Q: The target is a BON domain-containing protein from Actinoplanes rishiriensis, possibly just one domain of it: MTPFTSGSPGEPDRGFAASPTPADVDLAVHAAHCLVEALAGDTYEIAVQAQNGVVVLEGVVASDRARTFAHRVVWAVPAVRDVSNRLVVA

The starting binder is a nanobody, numbered sequentially along its chain: QVQLVESGGGLVQAGGSLRLSCAVSGRTDSNLIIGWFRQAPGKEREFVATIRLGDGRTLYADSVKGRFTISRDTAKNMVFLQMNSLKIEDTALYYCAVARFEGGIVRIFRKSDDYWGQGTQVTVSS

Folding the sequences together gives this model.
């Protein structure tokens, strides 16, 4: 069943669960700005999201060093419980 | 797709105030997060502040909390950084950057310097 964001009556938390918590949004934003600082001078395109303290990184970085460094940087962000690093080098 | 132009830099004495502007043009919408960053000579680039255009939510670096305020004027597609109680260590090239926020996902990107512009210099003197 595809999720709906329209708020259809009687649906389970699926539509409500598609909305991130304020804490997860703050964590994703915090992790994202830490990455902008750490990767200064690099070329990248990264999608950052968080759910229950798990930060997921997807996208492209310029080097394996940048990919590894991004992982360590996000781990150091307060409230991070885990990091799923799906970045690829291009 | 989104273009950013910084302005408002200048020379100011310690303890003074200055207001930076970031003009946002191109394909703008409520899903943008606009941030200010700075780089002092011989130092690494540092995050300053962000604002989410859709709801005005802000985030600040600890070094500027209580002194700097980021704000937006959605009618004019402008983002401002009000800098008060300036210190010598606030001397830097300031530039704005864009990220997209949608569905809880923050997308950040960095392209060539031509895309980001040249920034605006803030110099704080004693």
């Amino acid at each position: 069943m595809t999720p709906f964001t329209s708020g259809s009556p009687g649906e389970p938390d699926r539509g409500f669960a598609a909305s991130p918590t304020p804490a997860d949004v703050d964590l994703a934003v915090h992790a994202a700005h830490c990455l902008v600082e750490a990767l200064a001078g690099d070329t990248y395109e990264i999608a950052v999201q968080a759910q229950n303290g798990v930060v997921v990184l997807e996208g492209v970085v310029a080097s394996d060093r940048a990919r590894t460094f991004a992982h360590r940087v996000v781990w150091a962000v307060p409230a991070v419980r885990d990091v799923s690093n799906r970045l690829v080098v291009a | 797709q989104v273009q950013l132009v910084e302005s408002g830099g200048g020379l100011v004495q310690a303890g003074g105030s200055l207001r930076l502007s970031c003009a946002v043009s191109g394909r703008t919408d409520s899903n943008l997060i606009i941030g200010w960053f700075r780089q002092a000579p011989g130092k690494e680039r540092e995050f300053v502040a962000t604002i989410r255009l859709g709801d005005g939510r802000t985030l600040y670096a600890d070094s500027v909390k209580g002194r700097f305020t980021i704000s937006r004027d959605t009618a004019k597609n402008m983002v401002f950084l009000q800098m008060n109680s300036l210190k010598i260590e606030d001397t830097a090239l300031y530039y704005c950057a864009v990220a997209r926020f949608e569905g809880g996902i923050v997308r950040i990107f960095r392209k060539s310097d031509d895309y980001w512009g040249q920034g605006t210099q803030v110099t704080v003197s004693s």

A: Every structure and outcome here is a computed prediction, untested by experiment.

Q: The first swap is F109R, in the binder's CDR3, where the phenylalanine rests against target E45. Briefly, what does it do to predicted binding?

A: It improves it, and is kept. R109 still lies against E45, while binder F37 gains contact with target H33 and E37, and binder L59 trades target H33 for D26. A positive side chain probably suits the acidic E45 better, although no salt bridge is modelled.

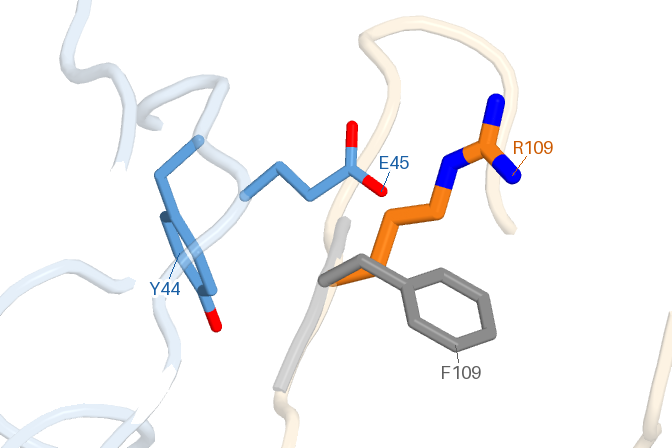
F109R beside target Y44 and E45, with the old side chain gray, the new one orange and target residues blue. These views use one predicted model apiece and draw its polar contacts as dashes; some don't hold up in repeat predictions, and the text doesn't count them.

Q: Next is S30D/I33L/R107Y. In CDR1, S30 has no steady contact and I33 meets target V29; in CDR3, R107 meets target A47. Does this make a better binder?

A: Yes, by prediction, and all three carry forward. Each keeps its partner, or lack of one. Elsewhere, binder T50 gains a hydrogen bond to target H33, and binder F101 reaches target V29. Tyrosine may cover the small, nonpolar A47 well, but no single swap can take the credit.

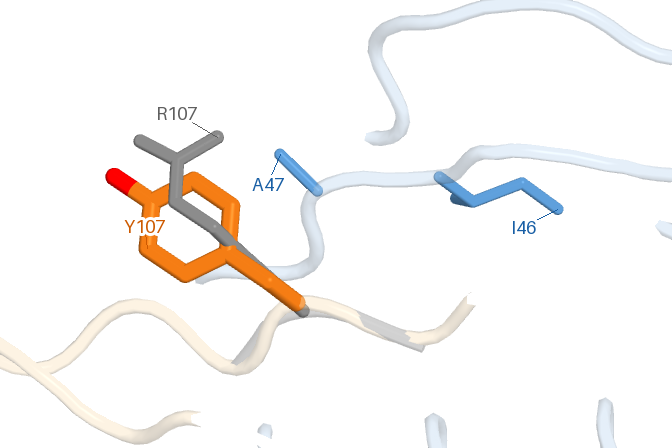
R107Y near target I46 and A47.

Q: In CDR3, I105 touches target A47 and Q49. V106 sits against A28, V29 and A32 of the target's helix, and its backbone hydrogen-bonds to target V48. Does I105L/V106F hurt binding?

A: Yes, predicted binding suffers badly, and the pair is dropped. The model cannot place this variant reliably. Phenylalanine may be too large for the space beside the helix, though this round cannot separate the two swaps.

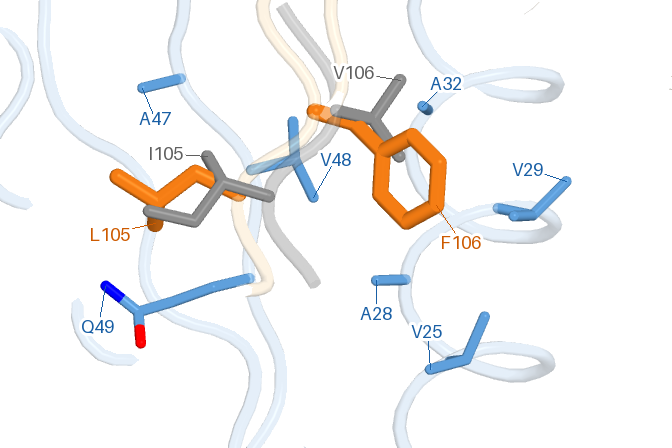
I105L/V106F with target V25, A28, V29, A32, A47, V48 and Q49.

Q: Binder F101, also in CDR3, touches target V25 and V29. Summarise the consequence of F101L.

A: Predicted binding is enhanced, so L101 joins the best design so far. It keeps V25 and gives up V29. Less contact does not explain a gain, but a smaller hydrophobic side chain may settle more comfortably against the helix.

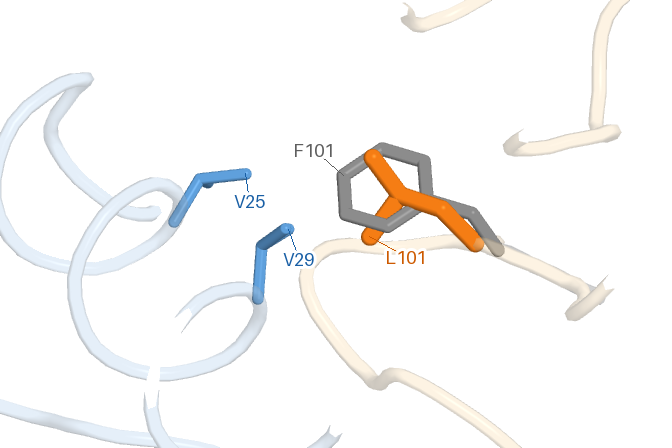
F101L next to target V25 and V29.

Q: Binder L33 touches target V29, R109 touches target E45, and CDR3's G104 only grazes target P20, V25, A28, V48 and Q49. Is binding better after L33R/G104S/R109H, or not?

A: Not better. It is predicted to be far worse, and none of these stays. No dependable binding position emerges. Arginine beside a nonpolar valine, a side chain added in tight quarters, or a loss of positive charge near E45 could each contribute.

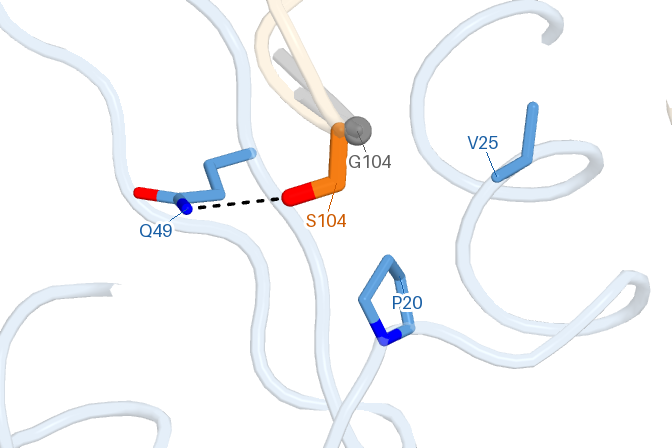
G104S with target P20, V25 and Q49.

Q: Binder I105 lies against target A47 and Q49. Briefly, what is the effect of I105T?

A: Essentially none is predicted, so isoleucine stays. Threonine keeps both partners and adds a hydrogen bond to Q49. That bond may offset the lost hydrophobic surface, and both side chains branch at the beta carbon, which suits an extended strand.

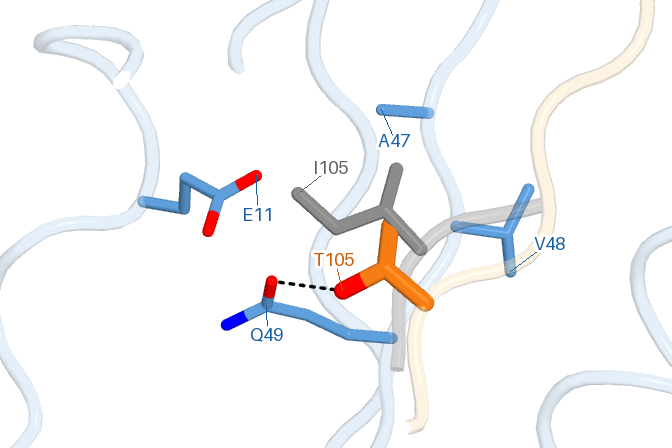
I105T with target E11, A47, V48 and Q49.

Q: Binder L101 meets target V25, and Y107 meets target A47. Does L101T/Y107K make a better binder?

A: No, a much worse one by prediction, and it is set aside. T101 has no steady partner, and K107 only brushes target I46 and A47. Both swaps put polar side chains beside nonpolar surface, which probably costs packing, though their shares are unknown.

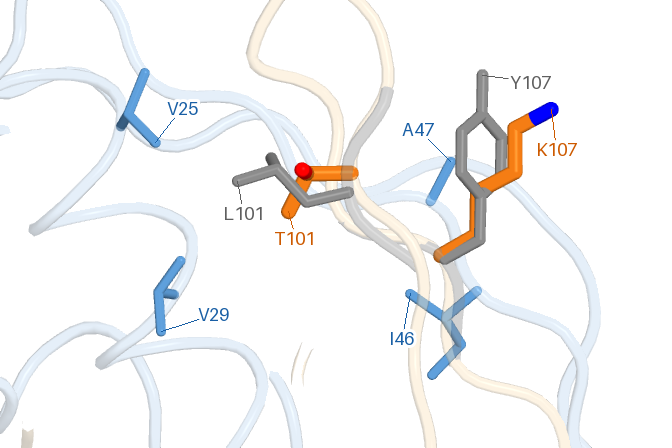
L101T/Y107K with target V25, V29, I46 and A47.

Q: Now L101F/R109G/K111N. L101 touches target V25, R109 touches target E45, and CDR3's K111 lightly meets target T43 and E45. Does this hurt binding?

A: Yes, the prediction is worse, so all three are discarded. F101 regains target V29 and binder I108 gains target A32, but G109 only skims target Y44 and E45, and N111 just reaches target D42. The set undoes the helpful F101L and removes positive charges from an acidic stretch; either could matter.

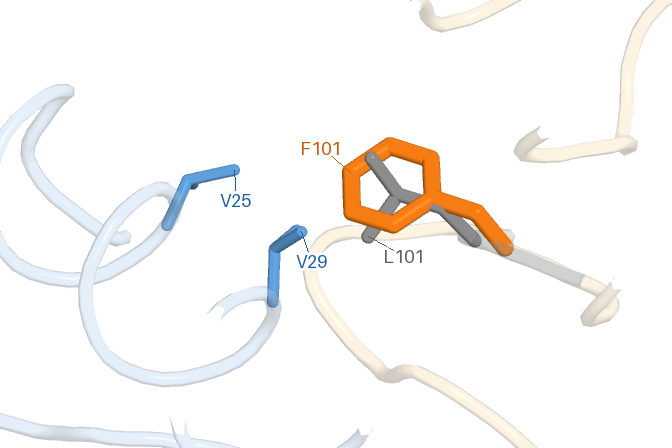
L101F beside target V25 and V29.

Q: Summarise the consequence of K111G alone, given the lysine's light contact with target T43 and E45.

A: Predicted binding is reduced, and lysine stays. Glycine keeps only a faint touch on T43, and binder F47 loses a backbone hydrogen bond to target E37. The lysine may help through longer-range attraction to E45, or glycine may loosen the loop.

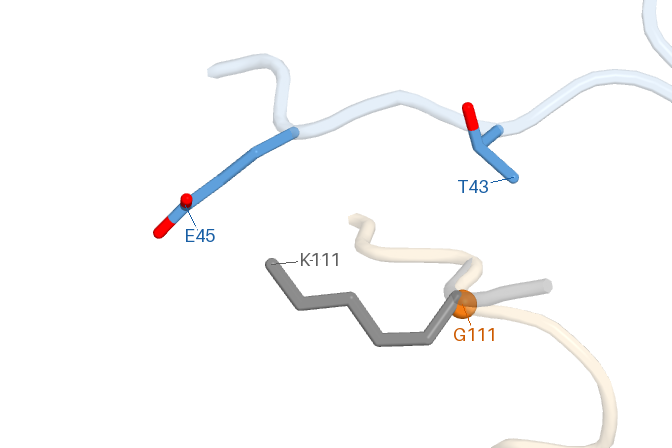
K111G near target T43 and E45.

Q: Binder D29, in CDR1, has no steady contact, and I105 meets target A47 and Q49. CDR3's R110 rests on target Y44, pairs with its backbone and hydrogen-bonds to the backbone of target D42. Is binding better after D29T/I105T/R110D, or not?

A: No, it is predicted to be worse, and the set is dropped. T29 makes no steady contact either, and T105 keeps only A47. D110 holds on to Y44 and adds target T43, but loses the D42 bond, while binder F37 loses target E37. Since I105T alone is neutral, a negative charge near D42 and E45 is the main suspect, though it is not isolated.

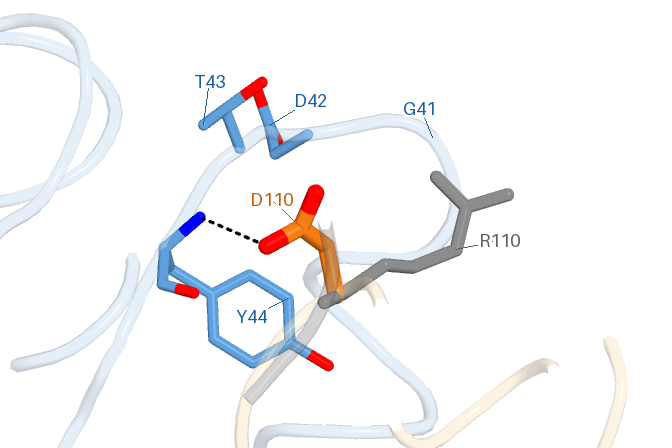
R110D with target G41, D42, T43 and Y44.

Q: G103, in CDR3, just grazes target P20. Briefly, what does G103E do to binding?

A: It has no real predicted effect, so glycine remains. Glutamate makes the same faint contact. This position probably sits at the rim, with room for a side chain but little to gain from one.

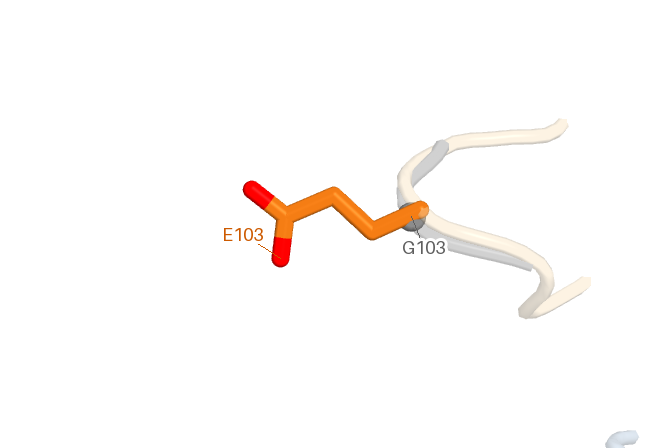
G103E, with no target residue close enough to be drawn.

Q: In CDR2, R52 lightly touches target V25, and D55 has no steady partner. Does R52Q/D55N make a better binder?

A: Yes, it is predicted to, and both swaps enter the best design so far. Q52 brushes target V25, D26 and V29, N55 still has no steady partner, and binder F37 loses target H33. These contacts explain little. Neutral amides may suit a patch that is both nonpolar and acidic, but neither swap is isolated.

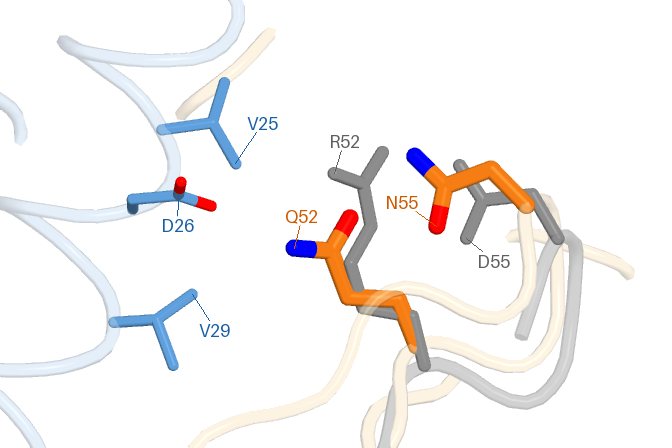
R52Q/D55N with target V25, D26 and V29.

Q: On this updated design, I105 still touches target A47 and Q49. Does I105T hurt binding here?

A: No, predicted binding is essentially unchanged, and isoleucine is retained. Threonine again keeps both partners and hydrogen-bonds to Q49, while binder F37 regains target H33. An added hydrogen bond need not be a net gain, perhaps because the same groups could otherwise bond to water.

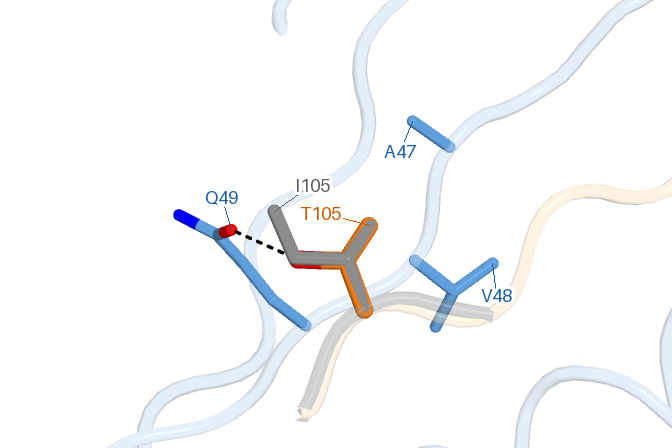
I105T beside target A47, V48 and Q49.

Q: Binder L33 now lies against target V29 and H33. Summarise the consequence of L33Y.

A: Predicted binding is greatly reduced, so leucine stays. Tyrosine has no steady contact with the target. The spot seems to suit a medium aliphatic side chain, which would also fit the poor result of the variant containing L33R.

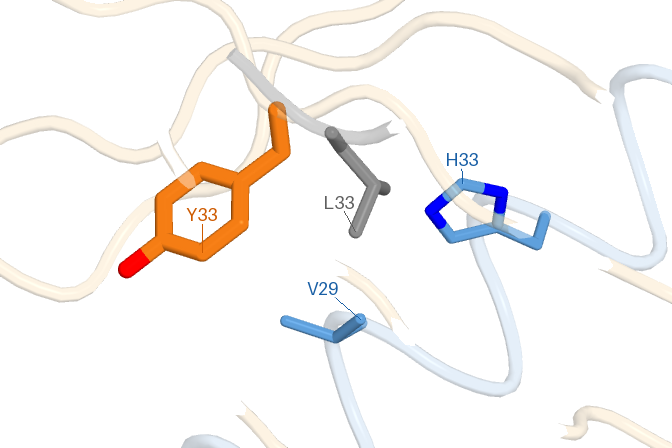
The binder's L33Y swap with target V29 and H33.

Q: Is binding better after I105L alone, or not, given that the isoleucine meets target A47 and Q49?

A: Not better; the prediction is worse, and the swap is rejected. Leucine keeps Q49 but loses A47, although binder F37 regains target H33. Isoleucine and threonine both branch at the beta carbon and leucine does not, so shape seems to matter more here than hydrophobicity.

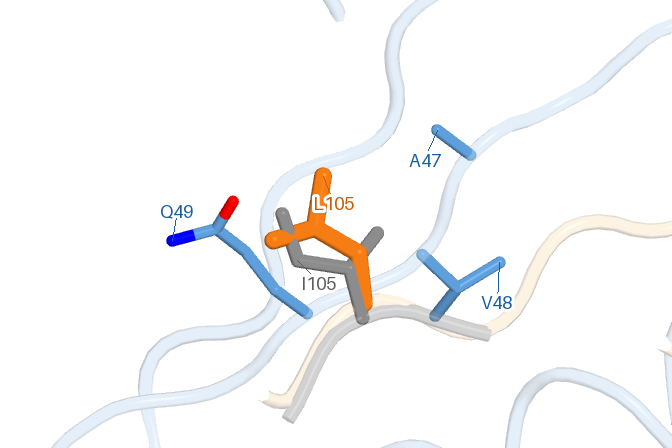
I105L with target A47, V48 and Q49.

Q: Binder V106 nestles against target A28, V29 and A32, with its backbone bonded to target V48. Briefly, what does V106T do?

A: It severely impairs predicted binding, and valine stays. Threonine keeps V29, A32 and the backbone bond but loses A28, and binder F47 loses its backbone hydrogen bond to target E37. The two side chains are nearly the same shape, so the likely cost is burying a hydroxyl among nonpolar groups.

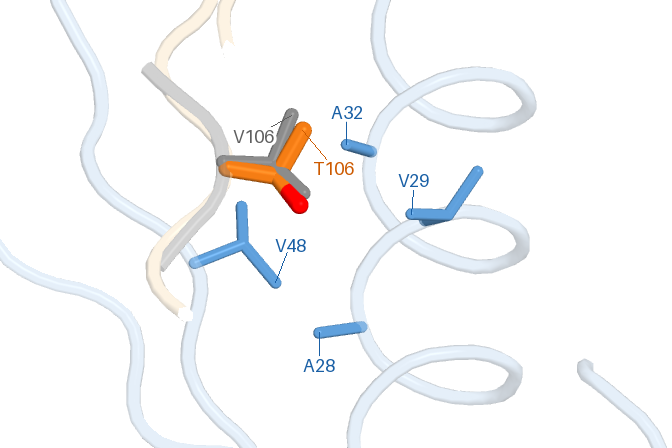
V106T with target A28, V29, A32 and V48.

Q: Does V106D, replacing that same valine against target A28, V29 and A32, make a better binder?

A: No, a far worse one by prediction, and it is not kept. The model finds no trustworthy arrangement for the complex. Burying a charge there is probably very costly. Together with the threonine and phenylalanine variants, this suggests a site that needs something both small and nonpolar.

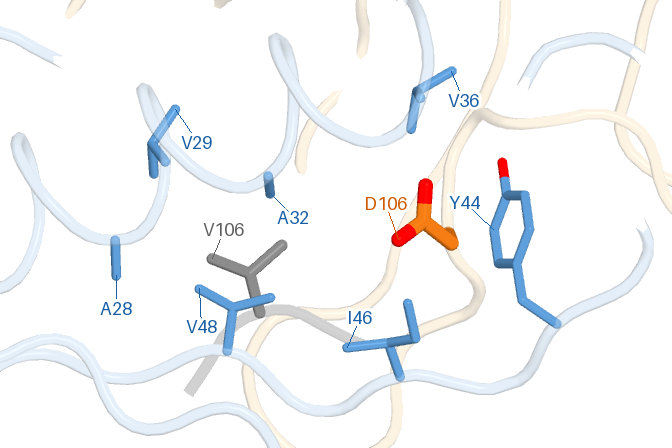
V106D laid onto the earlier design's pose, with target A28, V29, A32, V36, Y44, I46 and V48.

Q: Which design is best overall?

A: The one carrying S30D/I33L/R52Q/D55N/F101L/R107Y/F109R. It is predicted to bind far better than the start, with moderate confidence in the modelled interface.

Its sequence is: QVQLVESGGGLVQAGGSLRLSCAVSGRTDDNLLIGWFRQAPGKEREFVATIQLGNGRTLYADSVKGRFTISRDTAKNMVFLQMNSLKIEDTALYYCAVARLEGGIVYIRRKSDDYWGQGTQVTVSS

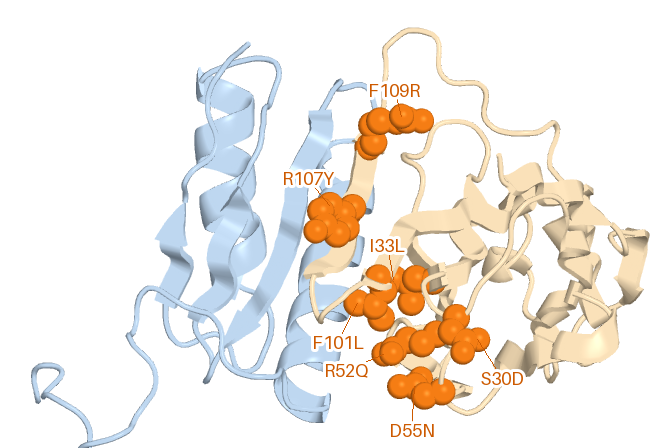
The final complex, with the target pale blue, the binder pale orange and side chains that differ from the start as orange spheres.

Q: What does this target want from a binder?

A: The predictions favor a CDR3 that runs along the target's strand, with the backbones of binder V106, I108 and R110 hydrogen-bonded to target V48, I46 and Y44. Hydrophobic side chains then reach toward the helix. Binder 106 does best as valine, against target A28, V29 and A32, while binder I108, never varied, meets target L35, V36, Y44 and I46.

Along the helix, they favor leucine at binder 101, against target V25, and a medium aliphatic residue at binder 33, against target V29 and H33. Binder R57 forms a salt bridge with target D26, T50 hydrogen-bonds to target H33, and F37, F47 and L59 add packing, though none of these is varied.

Along the strand, they favor a beta-branched residue at binder 105 and positive side chains at 109 and 111, near target E45. Tyrosine at 107, arginine at 110 and the neutral amides at 52 and 55 belong to the best design, but their support comes only from combined swaps.

The predictions argue against polar, charged or probably bulky residues at binder 106, tyrosine at 33, leucine at 105, and removing positive charge from the end of CDR3 that faces target D42 and E45.